# Nanobody replacements against small ribosomal subunit protein bS6

The target is small ribosomal subunit protein bS6 from Selenomonadaceae.

Target sequence: MRKYEVIFIVKPMEEEATNAVIEKFVKLIQTNGGMIDKEDRWGKKRLVYEIKDYTDGYYCLLNVTAEPACMKECDRVMKITDDLLKHMIVRAEELIAAGEKAAAEPEAGEAE

Starting nanobody, numbered sequentially along the chain: QVQLQESGGGLVQAGGSLRLSCAASGTDVGMNPMGWYRQAPGKQREWVAGISFSGRTAYADFVKGRFTISRDNAKNTVFLQMNSLKPEDTAVYYCNRLYTSGGPRPGPWGKGTQVTVSS

Here is the predicted structure of the unmutated complex.
């Protein structure tokens, strides 16, 4: 198992509906054999830029211990979940390697 | 459009300190692992430090406890506190994202900020 950081932004909704979206992904991860080490709700924040015509969103960070396959399924479901404005999943242990690879990259990528 | 504006560089004597700032627009520093990089003339750009979503930090071996990366999500700004500077630290310093779509790949580079450490 490996450690992951999963961050996502839920579109503006009623608090109960927002909680349901977060719990959906918590349960999805657990059902796929992952463990939620920490759930860090940053709360409602103004977005740095508009996403899907929204100016605010609810930020949530999950620290997860899981197999890569669990994270692939989480990523797949997040990509098709209309209630999410944005998400990203990274391996917590790859920060050095990712930084070194990014430094060596001849062409810059583009944010979605 | 993503824009990164580095500042805080300058000329300093060995043993001195500088604090670099990276003001971001068009990208959320809390939604991307962020890093500091440097490039000396005639050398390849190298990674210096990184900070994850959760605020976990990592440093290149040459830092040896001298630098500290931090961020202020409310100001959408990343910092590099540089202490015990050495002439070898002379370079242009850049901030950037560690990840863009498709994996570990930086976004567009800013102009950077020059750090010059004299002996």

Every structure and binding outcome here is computed rather than measured.

## G50→E and S52→D

For this binder, G50→E with S52→D is predicted to hinder binding severely. The model cannot place the mutant reliably. In the starting design, these CDR2 residues graze target L95 and hydrogen-bond to target E5, respectively, so charge repulsion or crowding may be responsible. The starting design remains the baseline.

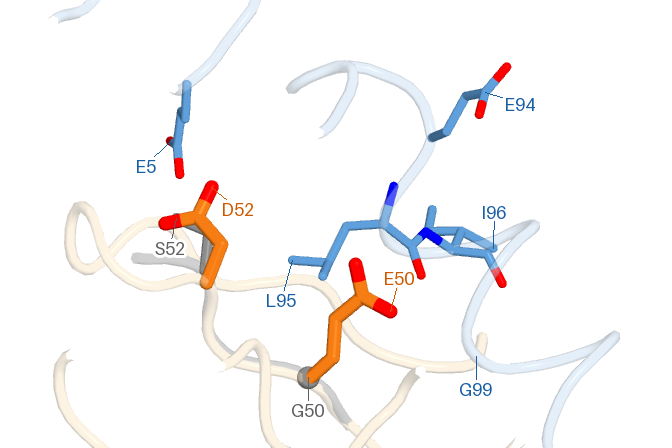
G50→E and S52→D overlaid on the earlier pose near target E5 and L95, with old side chains gray, new ones orange and target residues blue. Only one of the repeated predictions is pictured each time, with dashes for its possible hydrogen bonds; the text follows the consensus of the predictions, so the two can differ.

## S54→G and G107→R

From what the model says, S54→G with G107→R likely has little effect on binding. CDR2 position 54 loses its side-chain hydrogen bond to target E5 but keeps the backbone one. In CDR3, R107 gains a salt bridge to target E105, as does binder R45 to target E107. Gains and losses may cancel, and the baseline stays.

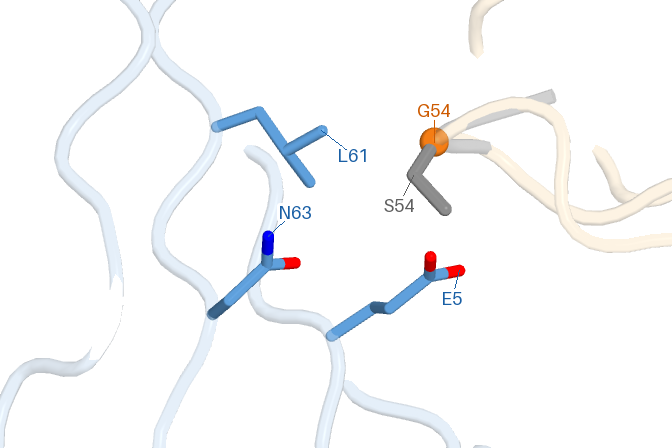
S54→G beside target E5, L61 and N63.

## F53→L, Y99→R and R105→P

Our model estimates that F53→L, Y99→R and R105→P together boost binding. In CDR2, L53 keeps target E5, I7 and V90 while releasing L61 and M88. In CDR3, R99 trades packing for a salt bridge to target E110, and P105 gives up a bridge to target E105 to rest against A102. No replacement can be credited alone, and all three enter the baseline.

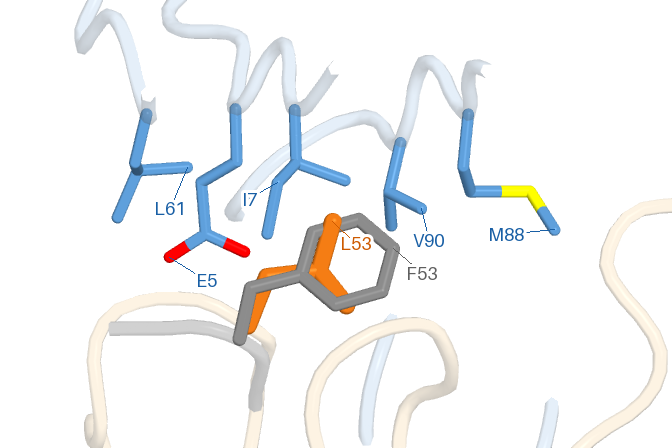
F53→L among target E5, I7, L61, M88 and V90.

## T27→I and P33→S

With T27→I and P33→S in CDR1, predicted binding weakens sharply. Position 27 only brushes target V48 and Y49 either way. P33 sits against target V90, which serine hardly reaches, so lost nonpolar contact or a looser loop may explain the drop. Neither is kept.

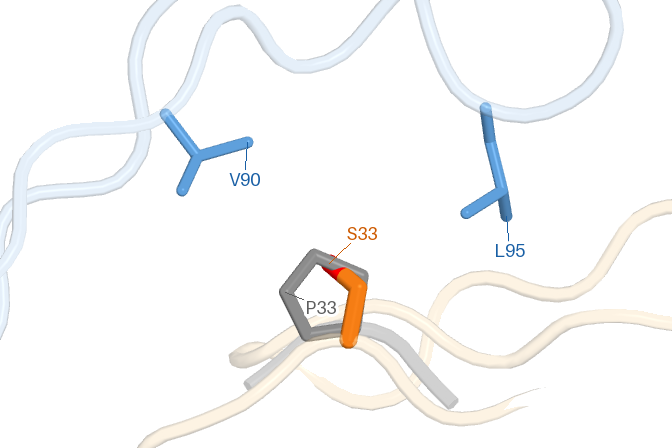
P33→S near target V90 and L95.

## P105→L and G107→A

For this binder, P105→L with G107→A is predicted to help binding. Position 105 moves from target A102 to E107, A107 skims target P106, and binder P104 gains contact with target M88. These modest changes suggest that CDR3 settles differently, without clearly explaining the gain. The mutant becomes the baseline.

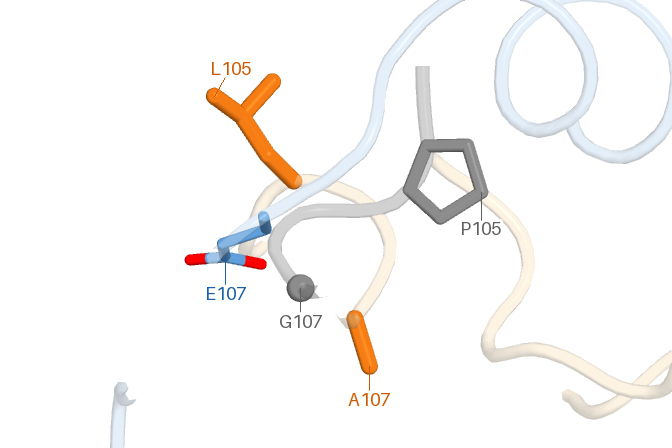
P105→L and G107→A near target E107, with the old binder overlaid on the new pose.

## S54→M, L105→R and P106→R

From what the model says, combining S54→M, L105→R and P106→R likely diminishes binding greatly. M54 reaches target L61 and N63 but loses the side-chain hydrogen bond to E5. R105 lets go of target E107, while R106 forms a salt bridge with target E105. Since glycine was tolerated at 54, added bulk there or a disturbed CDR3 seems likelier than the missing bond. The baseline stands.

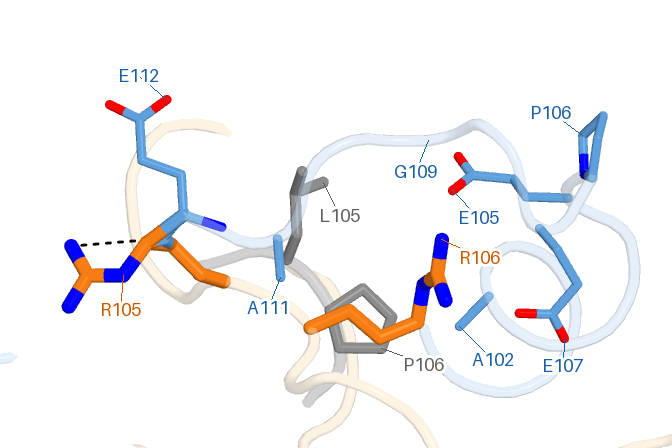
L105→R and P106→R near target A102, E105 and E107.

## P33→G and G50→K

Our model estimates that P33→G with G50→K diminishes binding steeply. G33 loses target V90. K50 reaches target I96 and forms a salt bridge to E100, but the pose shifts, suggesting that lysine does not fit where glycine lay beside the target helix. Both are discarded.

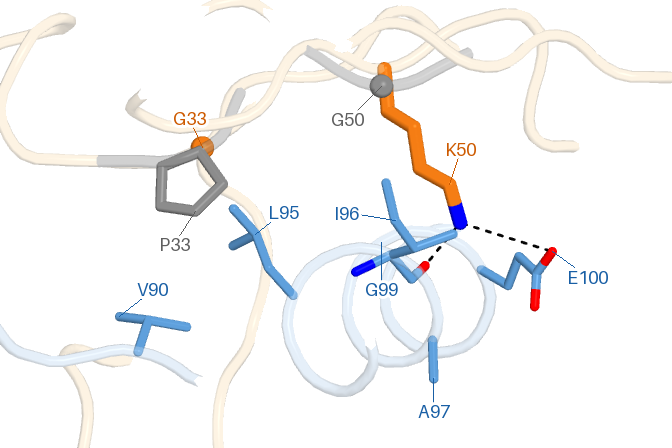
P33→G and G50→K near target V90, L95, I96 and E100.

## D28→N, M31→V and P104→L

With D28→N, M31→V and P104→L, predicted binding falls heavily, and no dependable pose emerges. In the baseline, D28 hydrogen-bonds to target Y59, P104 touches target M88, and M31 lies across target I7, I9, Y59, K86 and H87. A short, branched valine may fail to fill that patch, though its effect is not isolated. The baseline is unchanged.

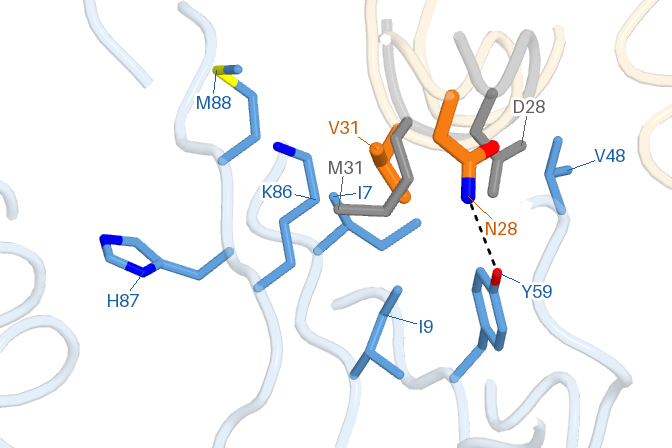
D28→N and M31→V near target I7, I9, V48, Y59 and K86.

## D28→E and G30→P

For this binder, D28→E with G30→P is predicted to hinder binding severely. E28 keeps target V48 and Y59 and adds a hydrogen bond to the V48 backbone. P30 presses against target W42, which glycine only grazes, while binder P104 loses target M88. The contacts explain little, although proline may strain CDR1. Neither is carried forward.

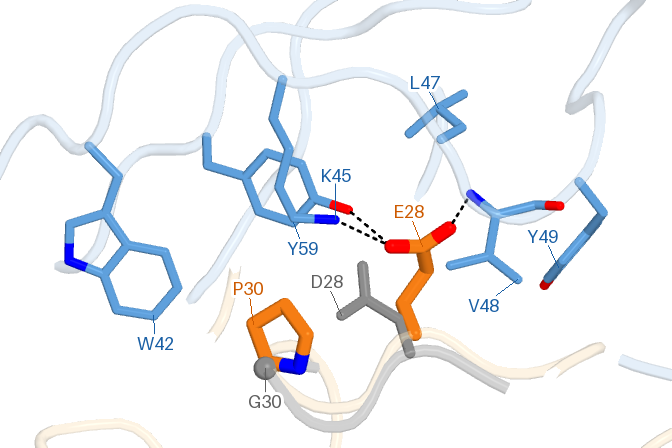
D28→E and G30→P near target W42, V48 and Y59.

## T27→D, S52→D and P108→I

From what the model says, T27→D, S52→D and P108→I together likely diminish binding. D27 gains a salt bridge to target K86, and I108 in CDR3 makes no lasting contact. D52 replaces the hydrogen bond to target E5 with a nearby negative charge, making repulsion a plausible cause. The baseline holds.

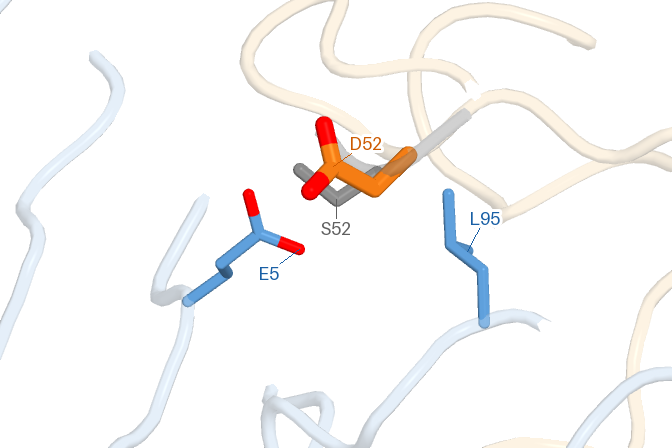
S52→D beside target E5 and L95.

## R56→G and L105→M

Our model estimates that R56→G with L105→M diminishes binding. R56 in CDR2 has only glancing contact with target E5, A92 and L95, and glycine retains just the last. M105 loses leucine's contact with target E107. That loss, or the removal of a positive charge near E5, may matter. Both are dropped.

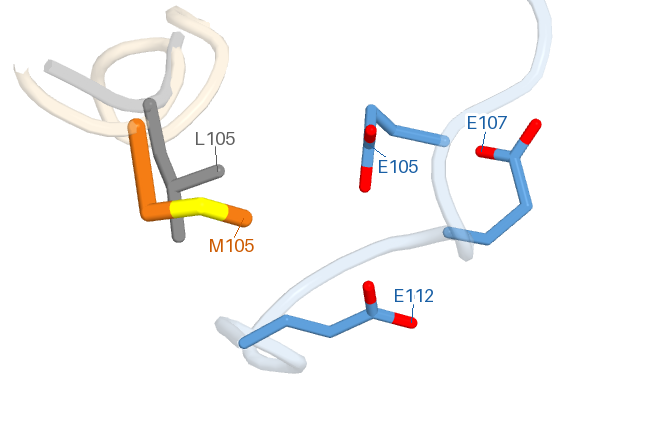
L105→M near target E105, E107 and E112.

## G50→A and T100→V

With G50→A and T100→V, predicted binding improves. Alanine's methyl group meets target L95, which glycine scarcely reaches. V100 in CDR3 keeps target V90 while swapping a hydroxyl for a methyl. Both plausibly make a snugger nonpolar interface, even though binder P104 loses target M88. This mutant is the new baseline.

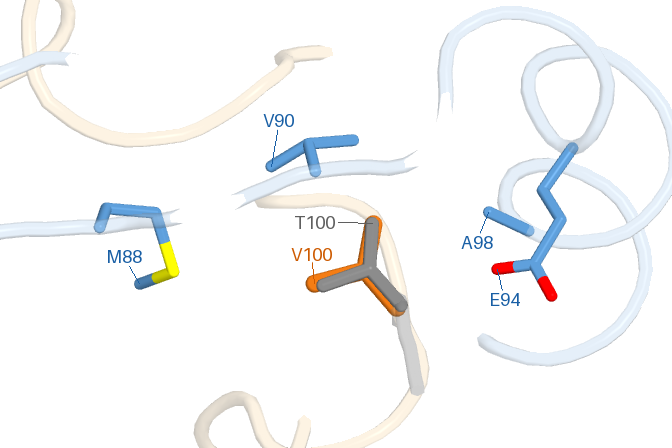
T100→V near target M88, V90, E94 and A98.

## L98→Y and R99→Y

For this binder, L98→Y with R99→Y in CDR3 is predicted to hinder binding strongly. Y98 adds hydrogen bonds to the backbone of target L95 and G99. Y99, however, loses the hold arginine has in this baseline: a backbone hydrogen bond to target A98, packing along K101 and A102, and a salt bridge to E105. Framework Y37 also loses target G99, perhaps through crowding. Neither replacement is kept.

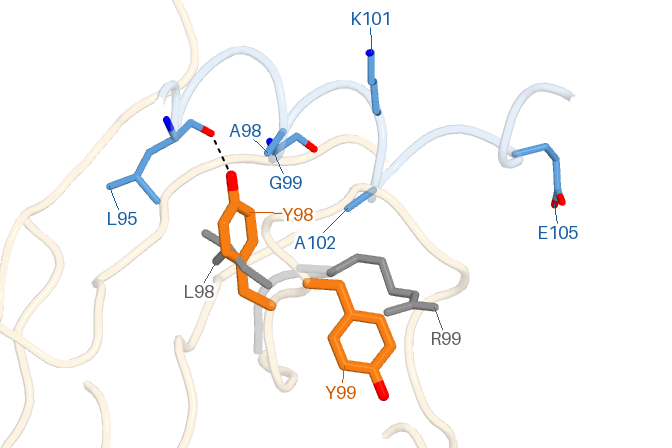
L98→Y and R99→Y along target L95, A98, G99, A102 and E105.

## A50→G, L53→F and L105→R

From what the model says, restoring the starting residues through A50→G, L53→F and L105→R likely diminishes binding greatly. F53 regains target L61 and M88, but G50 slips off target L95, R105 leaves target A108, and binder P33 loses target V90. The broader reach of phenylalanine apparently does not compensate. The baseline stays.

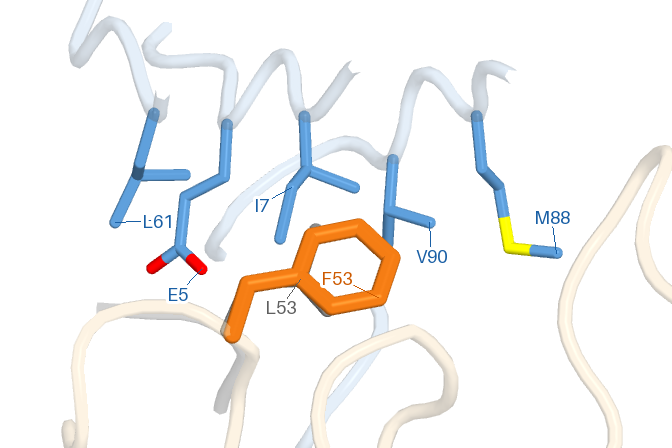
L53→F among target E5, I7, L61, M88 and V90.

## M31→F, R56→W and P106→K

Our model estimates that M31→F, R56→W and P106→K together diminish binding. F31 adds target F8 and M88 to methionine's contacts, and W56 leans on target L95. Meanwhile K106 loses target E105, binder Y37 loses target G99, and binder S52 loses target L95. The larger side chains may unseat their neighbors. None is retained.

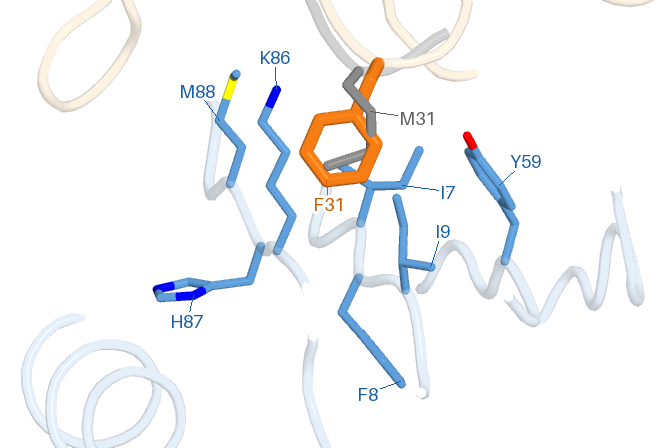
M31→F among target I7, F8, I9, Y59, K86 and M88.

## G30→F and S52→K

With G30→F and S52→K, predicted binding weakens sharply. F30 lies against target W42. K52 touches target E5, L95 and I96, but loses serine's hydrogen bond and forms no salt bridge despite its complementary charge. Binder A50 and Y37 lose target L95 and G99, respectively, which suggests crowding. The baseline is unchanged.

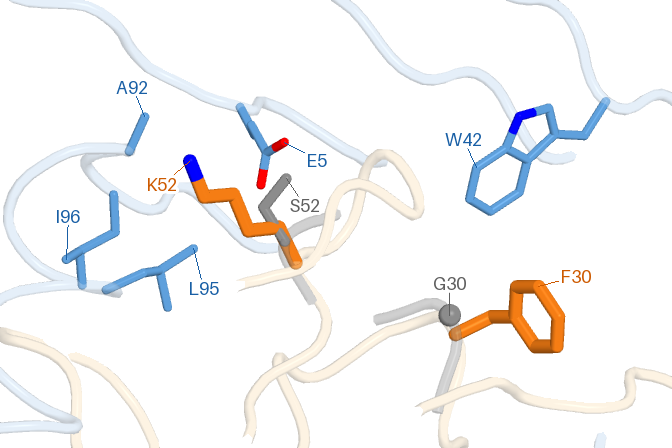
G30→F and S52→K near target E5, W42, L95 and I96.

## The best design and what the target favors

The best design carries G50→A, F53→L, Y99→R, T100→V, R105→L and G107→A. It has a confidently modelled interface and is predicted to bind far better than the starting nanobody.

Final sequence: QVQLQESGGGLVQAGGSLRLSCAASGTDVGMNPMGWYRQAPGKQREWVAAISLSGRTAYADFVKGRFTISRDNAKNTVFLQMNSLKPEDTAVYYCNRLRVSGGPLPAPWGKGTQVTVSS

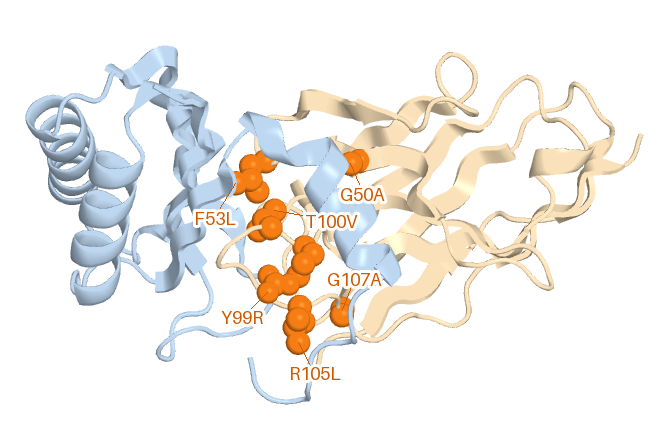
The final complex, with the target pale blue, the binder pale orange and side chains that differ from the start as orange spheres.

On the target's strands, the predictions favor flexible M31 over target I7, I9 and Y59, with D28 bonding to Y59. Target V90 suits compact nonpolar partners: binder P33, L53 and V100. Target E5 takes hydrogen bonds from binder S52, S54 and the CDR2 backbone, with position 52 best kept small and uncharged.

Along the target helix, they favor small A50 and aliphatic L98 against target L95, framework W47 against target I96, and framework Y37 against target G99. Binder R99 supplies a positive charge for target E105, and the leading design pairs it with nonpolar L105, P106 and A107.

The predictions disfavor charged residues at binder positions 50 and 52, replacing G30 or P33, and added aromatic bulk at 31, 53 or 98. Because replacements come in groups, these preferences are inferences. Extra salt bridges and wider contacts repeatedly appear in mutants predicted to bind worse, so the existing fit deserves priority over adding either.